Mutating a nanobody against LolB

The nanobody covered a surface built mostly from the beta strands of LolB, an outer-membrane lipoprotein from Moraxella lincolnii, where hydrophobic residues lay beside polar and charged ones. All structures here were computed, and so was every verdict on whether a change strengthened, weakened or maintained binding.

The target sequence was: MALSAVLSASWLVGCQSTPNTTASNMPAQTVSDIKASEIKASEITASDMTPLTPIKPDKFALLGKIGMVNTSNNQAGSAFYAWGQEQDRFTIELQGALGLGLTTITYNGSTAMLKNARIGTMTAPTPEALLLQATNWQAPISHLPYWLSGSPAPSDTTQHQDEHGRLTQAVNGEWTAHFTYPNDVKHHHDTRLDGYPYALPNQITATHANGSKLTMSIRHQ

The starting nanobody was: QVQLVESGGGLVQPGGSLRLSCVASGFTFRIYTMNWFRQAPGKEREFVAGVSGGFGNTYYADSVKGRFTVSRDDAKNTVYLQMNSLKPEDTGVYYCKREDMPSGDDLWGQGTQVTVSS

A model of the two together, with the target as the first chain:
């Protein structure tokens, strides 16, 4: 209840206005290369032959914006987030919720804790249980360290890849995650985690079968 | 091995300045909130300032607002406390602390002495 109030309070009015469908998502391509459905089919076939192995980076730090729509209680909201991960431990900071200030969520591998100056402190055995207790919302928190890093999570049942072998969709239970990557096909050296094998998305969207939705923009630090 | 090592303390006159440093090792520094506490003789440790690992938000005790600035350099695993306009009541041992996680132990440095006297 208290966390959902943080995320739902008038956020629809001040919700993210940045179009996720920016026209520049795909750079202008030469007209000569657009038409061949046979080229398209061959690229898809070649790139999707081997499923990716779940691999989570040992440590990472992210900044971005998270948007949520919870159809169970008709609440929606957004916040800026900072996510720091060390193996199974993490700290997430959320801010931008009207009137509530900073919310911190921590997990040490066995206990999750939420702190907020207005709400106080809540604990639970897992991040999922904490979120359910605080907001009455089920979300796939344990999968996010994988998905935010462009990896399938353990026990994802379906994967799709693009022509470059990058994960574009993963399914786990009633959740489907979609992955968006920068349009710069020539990689610069400064956007990858050292030694990490997968391309890093700049956005994920996880959609539940009931229509609930979680969207996270991703900027690696 | 996990540790915090403070430095930069000393003796200064009222109105003077000092800069404390705390170097962390053995853990992923950037994900933790780092705090400064101080303890005057015969008193309990009290919070002075802190800086979060995510957004870098800063927090200050009312008694030091406007005079002290906390900052961090994640590339050097170091948190700093710039202390300006020092007063005799700022005298004490200054400790660096890594913020607790739900079942983790407190991690404190050994402290550095700051003495403000004429």
């Amino acid at each position: 209840m208290a966390l959902s109030a943080v995320l739902s309070a008038s956020w629809l009015v001040g919700c993210q206005s940045t179009p996720n469908t920016t026209a520049s998502n795909m750079p202008a391509q030469t007209v000569s290369d657009i038409k061949a459905s046979e080229i398209k089919a061959s690229e898809i076939t070649a790139s999707d032959m081997t499923p990716l192995t779940p691999i989570k980076p040992d440590k990472f730090a992210l900044l971005g914006k998270i948007g949520m729509v919870n159809t169970s209680n008709n609440q929606a909201g957004s916040a800026f987030y900072a996510w720091g991960q060390e193996q199974d431990r993490f700290t997430i900071e959320l801010q931008g919720a009207l009137g509530l200030g900073l919310t911190t969520i921590t997990y040490n591998g066995s206990t999750a804790m939420l702190k907020n100056a207005r709400i106080g402190t809540m604990t639970a055995p897992t991040p999922e249980a904490l979120l359910l207790q605080a907001t009455n919302w089920q979300a796939p928190i344990s999968h996010l360290p994988y998905w935010l890093s462009g990896s399938p999570a353990p026990s994802d049942t379906t994967q799709h890849q693009d022509e470059h072998g990058r994960l574009t969709q993963a399914v786990n239970g009633e959740w489907t995650a979609h992955f968006t990557y920068p349009n710069d096909v020539k990689h610069h050296h400064d956007t990858r985690l050292d030694g990490y094998p997968y391309a890093l998305p700049n956005q994920i969207t996880a959609t539940h079968a009931n229509g609930s939705k979680l969207t996270m923009s991703i900027r690696h630090q | 091995q996990v540790q915090l090592v403070e430095s930069g303390g000393g003796l200064v006159q009222p109105g003077g300045s000092l800069r404390l440093s705390c170097v962390a090792s053995g853990f992923t520094f950037r994900i933790y909130t780092m705090n400064w506490f101080r303890q005057a003789p015969g008193k309990e440790r009290e919070f002075v300032a802190g800086v979060s690992g995510g957004f870098g938000n800063t927090y200050y005790a009312d008694s030091v607002k406007g005079r002290f600035t906390v900052s961090r350099d994640d590339a050097k695993n170091t948190v700093y406390l710039q202390m300006n306009s020092l007063k005799p009541e700022d005298t004490g041992v200054y400790y660096c602390k890594r913020e607790d996680m739900p079942s983790g132990d407190d991690l404190w440095g050994q402290g550095t002495q700051v003495t403000v006297s004429s």

Residues are numbered sequentially along each chain, without an antibody numbering scheme. Every mutation was made in the binder, and each variant was compared with the parent sequence, the best design up to that point.

Checked in silico, T33S with F55M looked like a large downgrade. The binder's Phe55, in CDR2, had rested against the target's Leu63, Phe80, Tyr81, Ala82, Glu93 and Gln95, while Thr33 in CDR1 only grazed Glu93. The variant could not be placed reliably, so its contacts were unknown. Flexible methionine may have been a poor substitute for a flat ring.

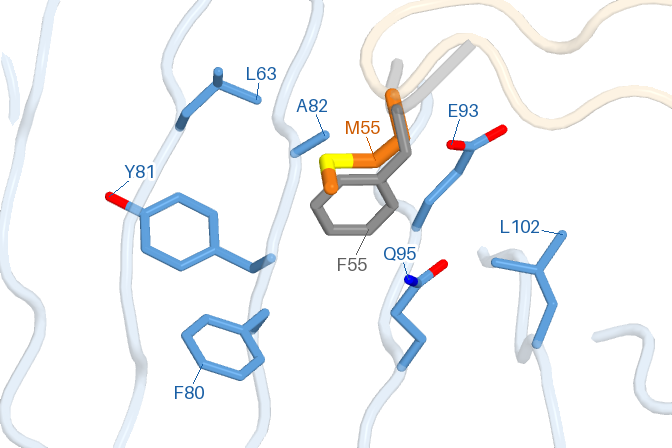
F55M, overlaid on the parent's pose near the target's Leu63, Phe80 and Tyr81, with the old side chain gray, the new one orange and target residues blue. These views use one predicted model apiece and draw its polar contacts as dashes; a bond that most other predictions lack is treated as absent in the text.

The variant carrying I31L and M101I was predicted to underperform the parent sequence. The binder's Ile31 had lain along the target's Gly84, Gln85 and Glu86, and Met101 in CDR3 against Arg89, Phe90 and Asn108. Both mutations kept hydrophobicity but changed branching, which may have spoiled the fit, though no dependable pose emerged.

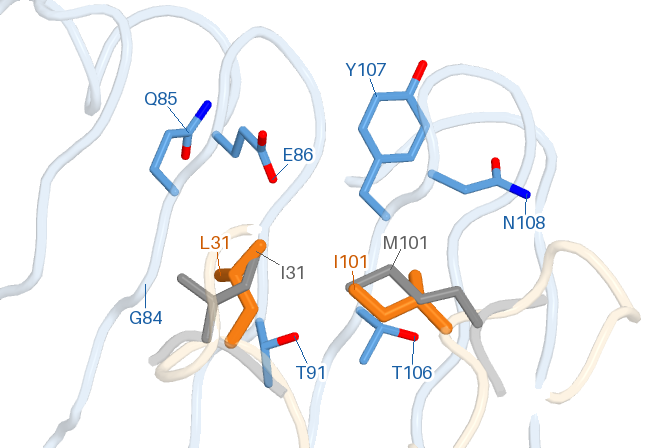
I31L and M101I with the target's Gly84, Gln85, Glu86 and Asn108.

With F55M and Y59L, the binder was expected to grip the target far worse. Its CDR2 lost both the well-embedded Phe55 ring and Tyr59, which had brushed the target's Leu102. The placement was uncertain, but a second large decline involving F55M cast suspicion on that mutation.

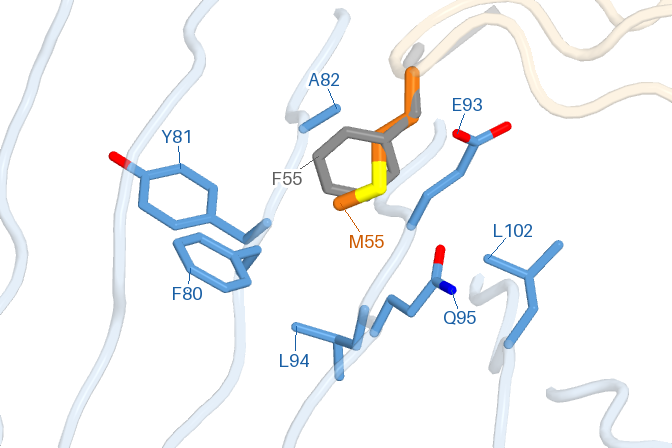
F55M beside the target's Phe80, Tyr81, Ala82 and Gln95.

For predicted binding, I31W with S52D was very harmful. The binder's Ser52 had hydrogen bonded to the target's Glu93, so aspartate probably set two negative charges together. Tryptophan may also have been too bulky for Ile31's place beside the target's Gly84. No trustworthy model was available to test either idea.

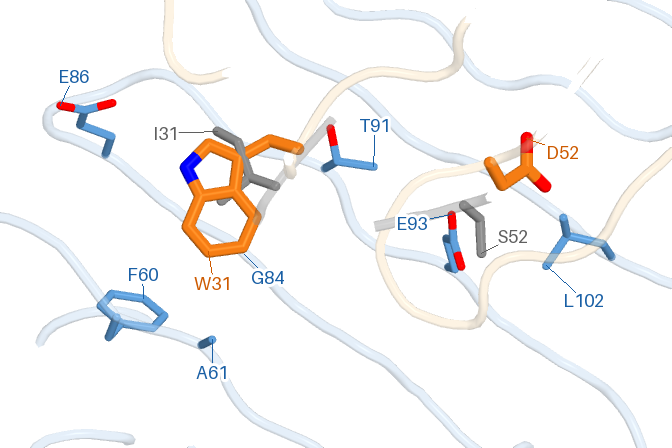
I31W and S52D near the target's Gly84, Glu86 and Glu93.

R30M with P102F looked like a downgrade in silico. The binder's Arg30 had leaned on the target's Ala61, and Pro102 on Asn108, Thr111, Ala112 and Met113. The variant's position was unresolved, but it lacked a positive charge in CDR1 and a proline that may have shaped CDR3.

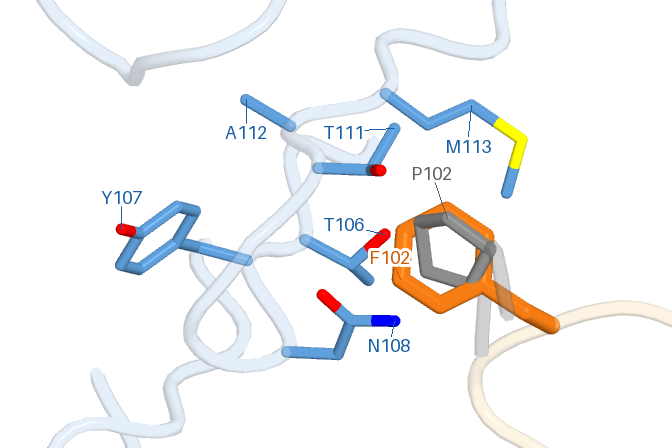
P102F near the target's Asn108, Thr111, Ala112 and Met113.

Combining F55M and P102F gave a binder computed to fall far short of the parent sequence. This disturbed contacts near both the target's Phe80 and its Met113, and left no credible pose. Every F55M variant had now fared very badly, although always alongside another mutation.

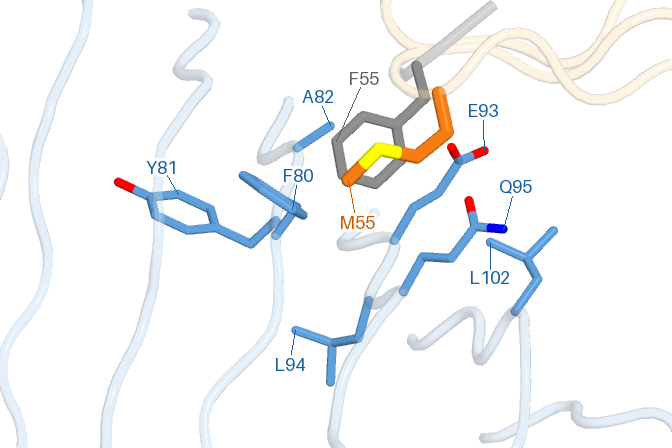
F55M with the target's Phe80, Tyr81, Glu93 and Gln95.

With S52P and G54S, the modelled grip was much weaker. Proline removed the binder hydroxyl that could bond to the target's Glu93, while serine added a side chain where Gly54 had skimmed the target's Leu63 and Ala82. Either could have distorted CDR2, but the model was too uncertain to say.

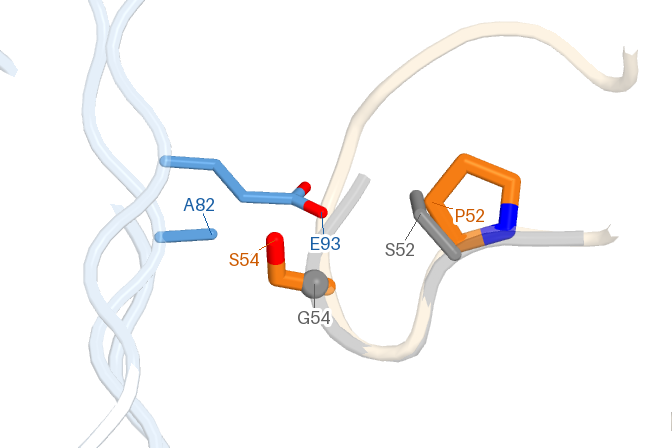
S52P and G54S, overlaid on the parent's pose near the target's Ala82 and Glu93.

N57S with M101V was beneficial for predicted binding. In CDR2, Ser57 gave up Asn57's hydrogen bond to the target's Gln95 and made only light contact with Glu93 and Leu102. In CDR3, Val101 left the target's Arg89 and Phe90, kept Asn108, and met Thr106, Thr111 and Met113. The binder's Asp100 gained a salt bridge to that arginine and Tyr32 settled against it, while Pro102 traded the target's Asn108 and Thr111 for Thr123. Compact valine may have let the loop reseat, though neither mutation was tested alone. Both entered the parent sequence.

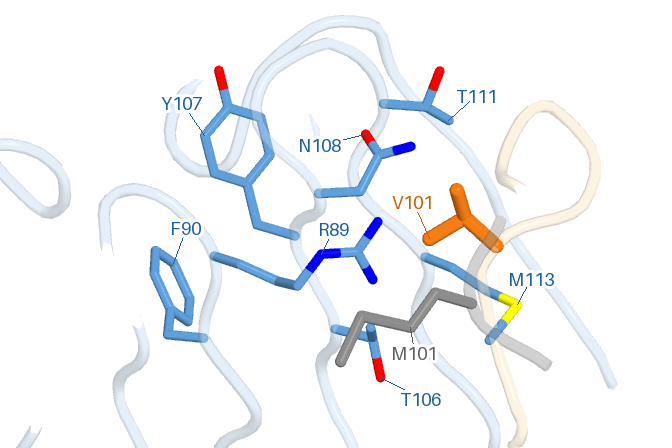
M101V among the target's Arg89, Thr106, Asn108, Thr111 and Met113.

Checked computationally, I31E with V101H looked like a major step down. Glutamate probably brought a like charge toward the target's Glu86, where Ile31 had sat. Histidine put a larger, polar ring where valine had fitted beside the target's Thr111 and Met113. Neither explanation could be confirmed, as the pose was unreliable.

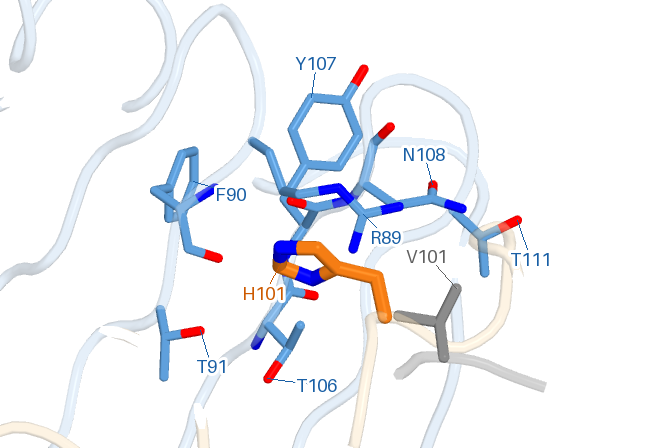
V101H, overlaid on the parent's pose near the target's Thr106, Asn108 and Thr111.

The F55W and Y59K variant was predicted to perform far below the parent sequence. It enlarged the binder's ring beside the target's Phe80 and replaced Tyr59, by then resting on the target's Leu102, with positively charged lysine. With no convincing placement, the loss could not be assigned to either mutation.

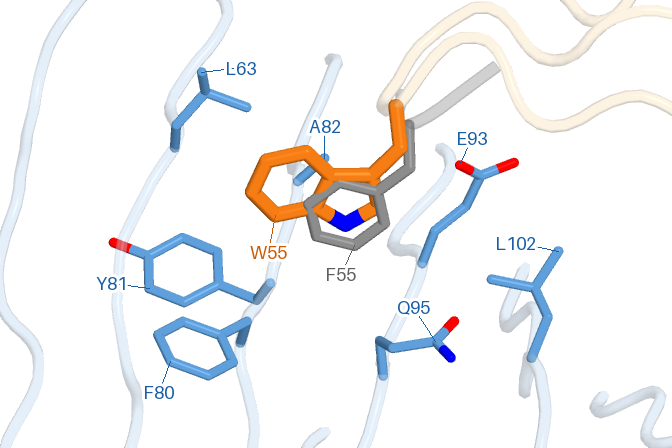
F55W near the target's Leu63, Phe80, Tyr81 and Ala82.

With G56P and V101I, the binder was expected to hold the target far less well. Its Gly56 had scarcely reached the target's Glu93, but proline may have forbidden a backbone turn that glycine allowed. Isoleucine also added bulk at Val101's site by the target's Asn108. The binding arrangement remained undetermined.

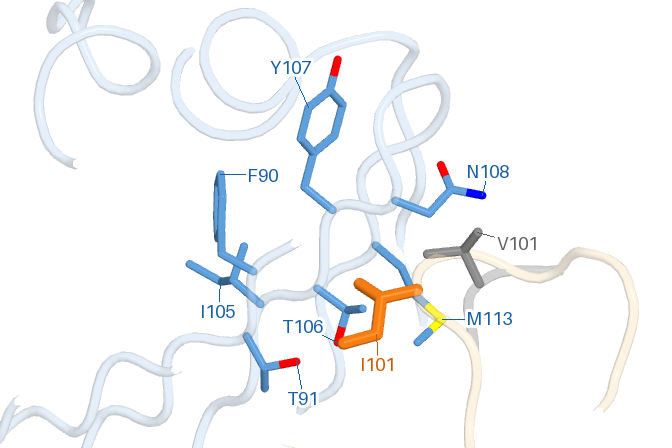
V101I, overlaid on the parent's pose near the target's Thr106, Asn108 and Met113.

For computed binding, F27R with F55D was severely harmful. The binder's Phe27 had been only marginally in contact with the target's Glu86, but may have supported CDR1. Aspartate replaced the Phe55 ring with a charge near the target's hydrophobic Phe80 and acidic Glu93, a likely mismatch, although no firm pose was obtained.

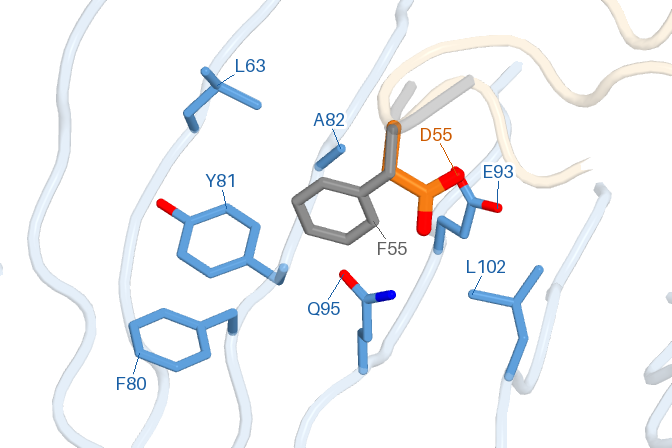
F55D, overlaid on the parent's pose near the target's Phe80, Ala82 and Glu93.

G53I with G104E looked like an upgrade in silico. The binder's Gly53 had made no lasting contact, whereas Ile53 reached the target's Ala82, Trp83 and Thr91, plausibly filling empty space. Glu104 made no persistent contact where glycine had grazed the target's Asn108. Hydrogen bonds also shifted: the binder's Ile31, Tyr32 and Ser57 gained them to the target's Thr91, Arg89 and Gln95, respectively, while some to Glu86 and Glu93 disappeared. Isoleucine seemed the likelier contributor, and both mutations were carried forward.

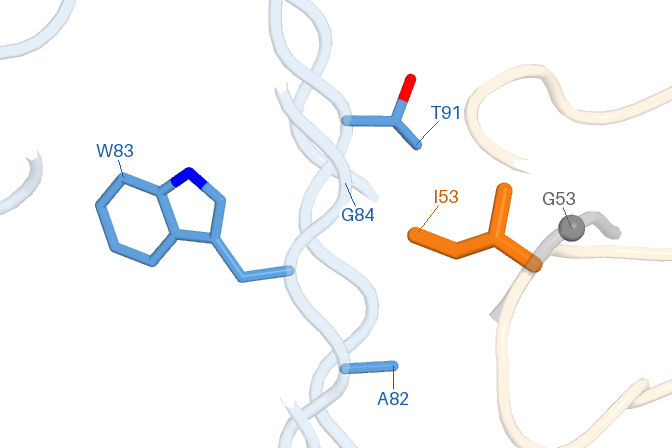
G53I beside the target's Ala82, Trp83 and Thr91.

The binder with F55W and Y59E was predicted to outperform the parent sequence. Trp55 kept phenylalanine's contacts with the target's Leu63 and Phe80, left Ala82 and Gln95, and reached Gly64. It also hydrogen bonded to the backbone of the target's Tyr81, using a ring NH that phenylalanine lacks. Glu59 lost tyrosine's contact with the target's Leu102. Since F55W had fared badly with Y59K, its effect apparently depended on the charge at position 59, the intervening mutations, or both. The pair joined the parent sequence.

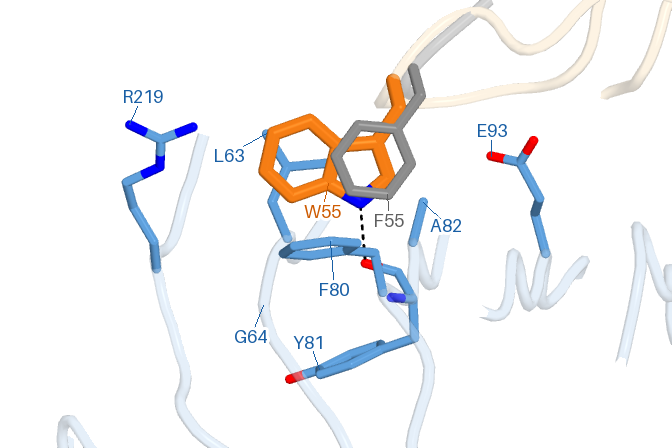
F55W with the target's Leu63, Gly64, Phe80 and Tyr81.

With S52N and G54L, the predicted grip was far poorer. The binder's Asn52 lay against the target's Glu93 as serine had, and Leu54 pressed against Ala61, Leu63 and Ala82, where glycine had made little contact. However, the binder's Trp55 picked up the target's Ala82 and Gln95 and lost its bond to Tyr81. The added bulk may have displaced the ring.

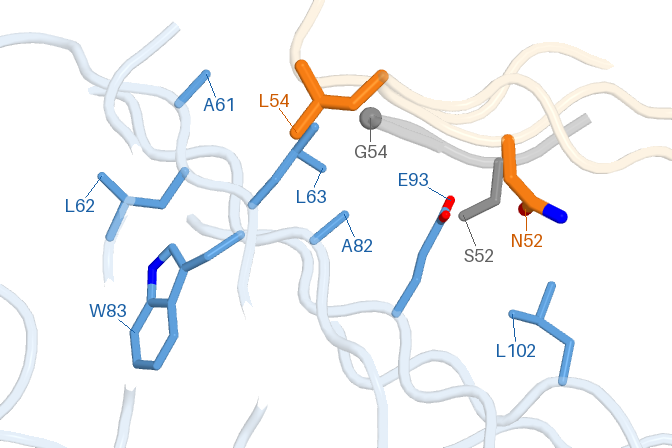
S52N and G54L near the target's Ala61, Leu63, Ala82 and Glu93.

T28Y with G54M was highly detrimental to modelled binding. In CDR1, Tyr28 exchanged threonine's hydrogen bond to the target's Glu86 for contact with Lys59, Gln85 and Glu86. Met54 spread over the target's Ala61, Leu63, Ala82 and Trp83, while the binder's Ile53 lost Trp83 and Ser57 lost a hydrogen bond to Glu93. Despite small gains elsewhere, a side chain at position 54 again seemed to disturb its neighbours.

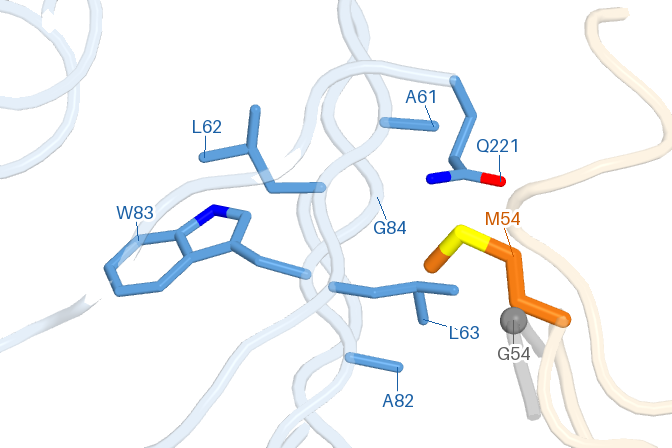
G54M near the target's Ala61, Leu63, Ala82 and Trp83.

The best design carried G53I, F55W, N57S, Y59E, M101V and G104E. It had a confidently modelled interface and was predicted to bind far better than the starting nanobody.

Its sequence was: QVQLVESGGGLVQPGGSLRLSCVASGFTFRIYTMNWFRQAPGKEREFVAGVSIGWGSTEYADSVKGRFTVSRDDAKNTVYLQMNSLKPEDTGVYYCKREDVPSEDDLWGQGTQVTVSS

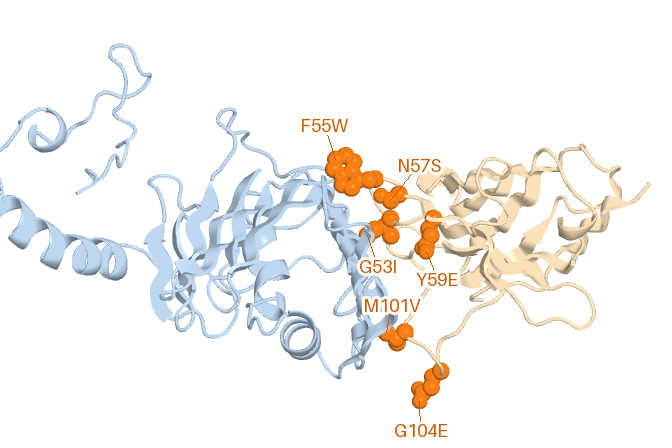
The final complex, with the target pale blue, the binder pale orange and side chains differing from the start as orange spheres.

The predictions favored an aromatic residue at binder position 55 against the target's Leu63 and Phe80, with tryptophan able to bond to Tyr81 when paired with Glu59. They favored hydrophobic, branched side chains elsewhere: Ile53 over the target's Ala82 and Trp83, Ile31 along Gly84 to Glu86, and compact Val101, beside Pro102, at Met113. Small hydroxyl residues at binder positions 28, 52 and 57 suited the target's Glu86, Glu93 and Gln95, while the binder's Glu99 and Asp100 complemented the target's Lys115 and Arg89.

The predictions disfavored replacing the binder's Gly54, removing the ring at 55, introducing proline into CDR2, and placing acids at 31 or 52 near the target's glutamates. Because mutations always came in pairs, each of these preferences remained an inference.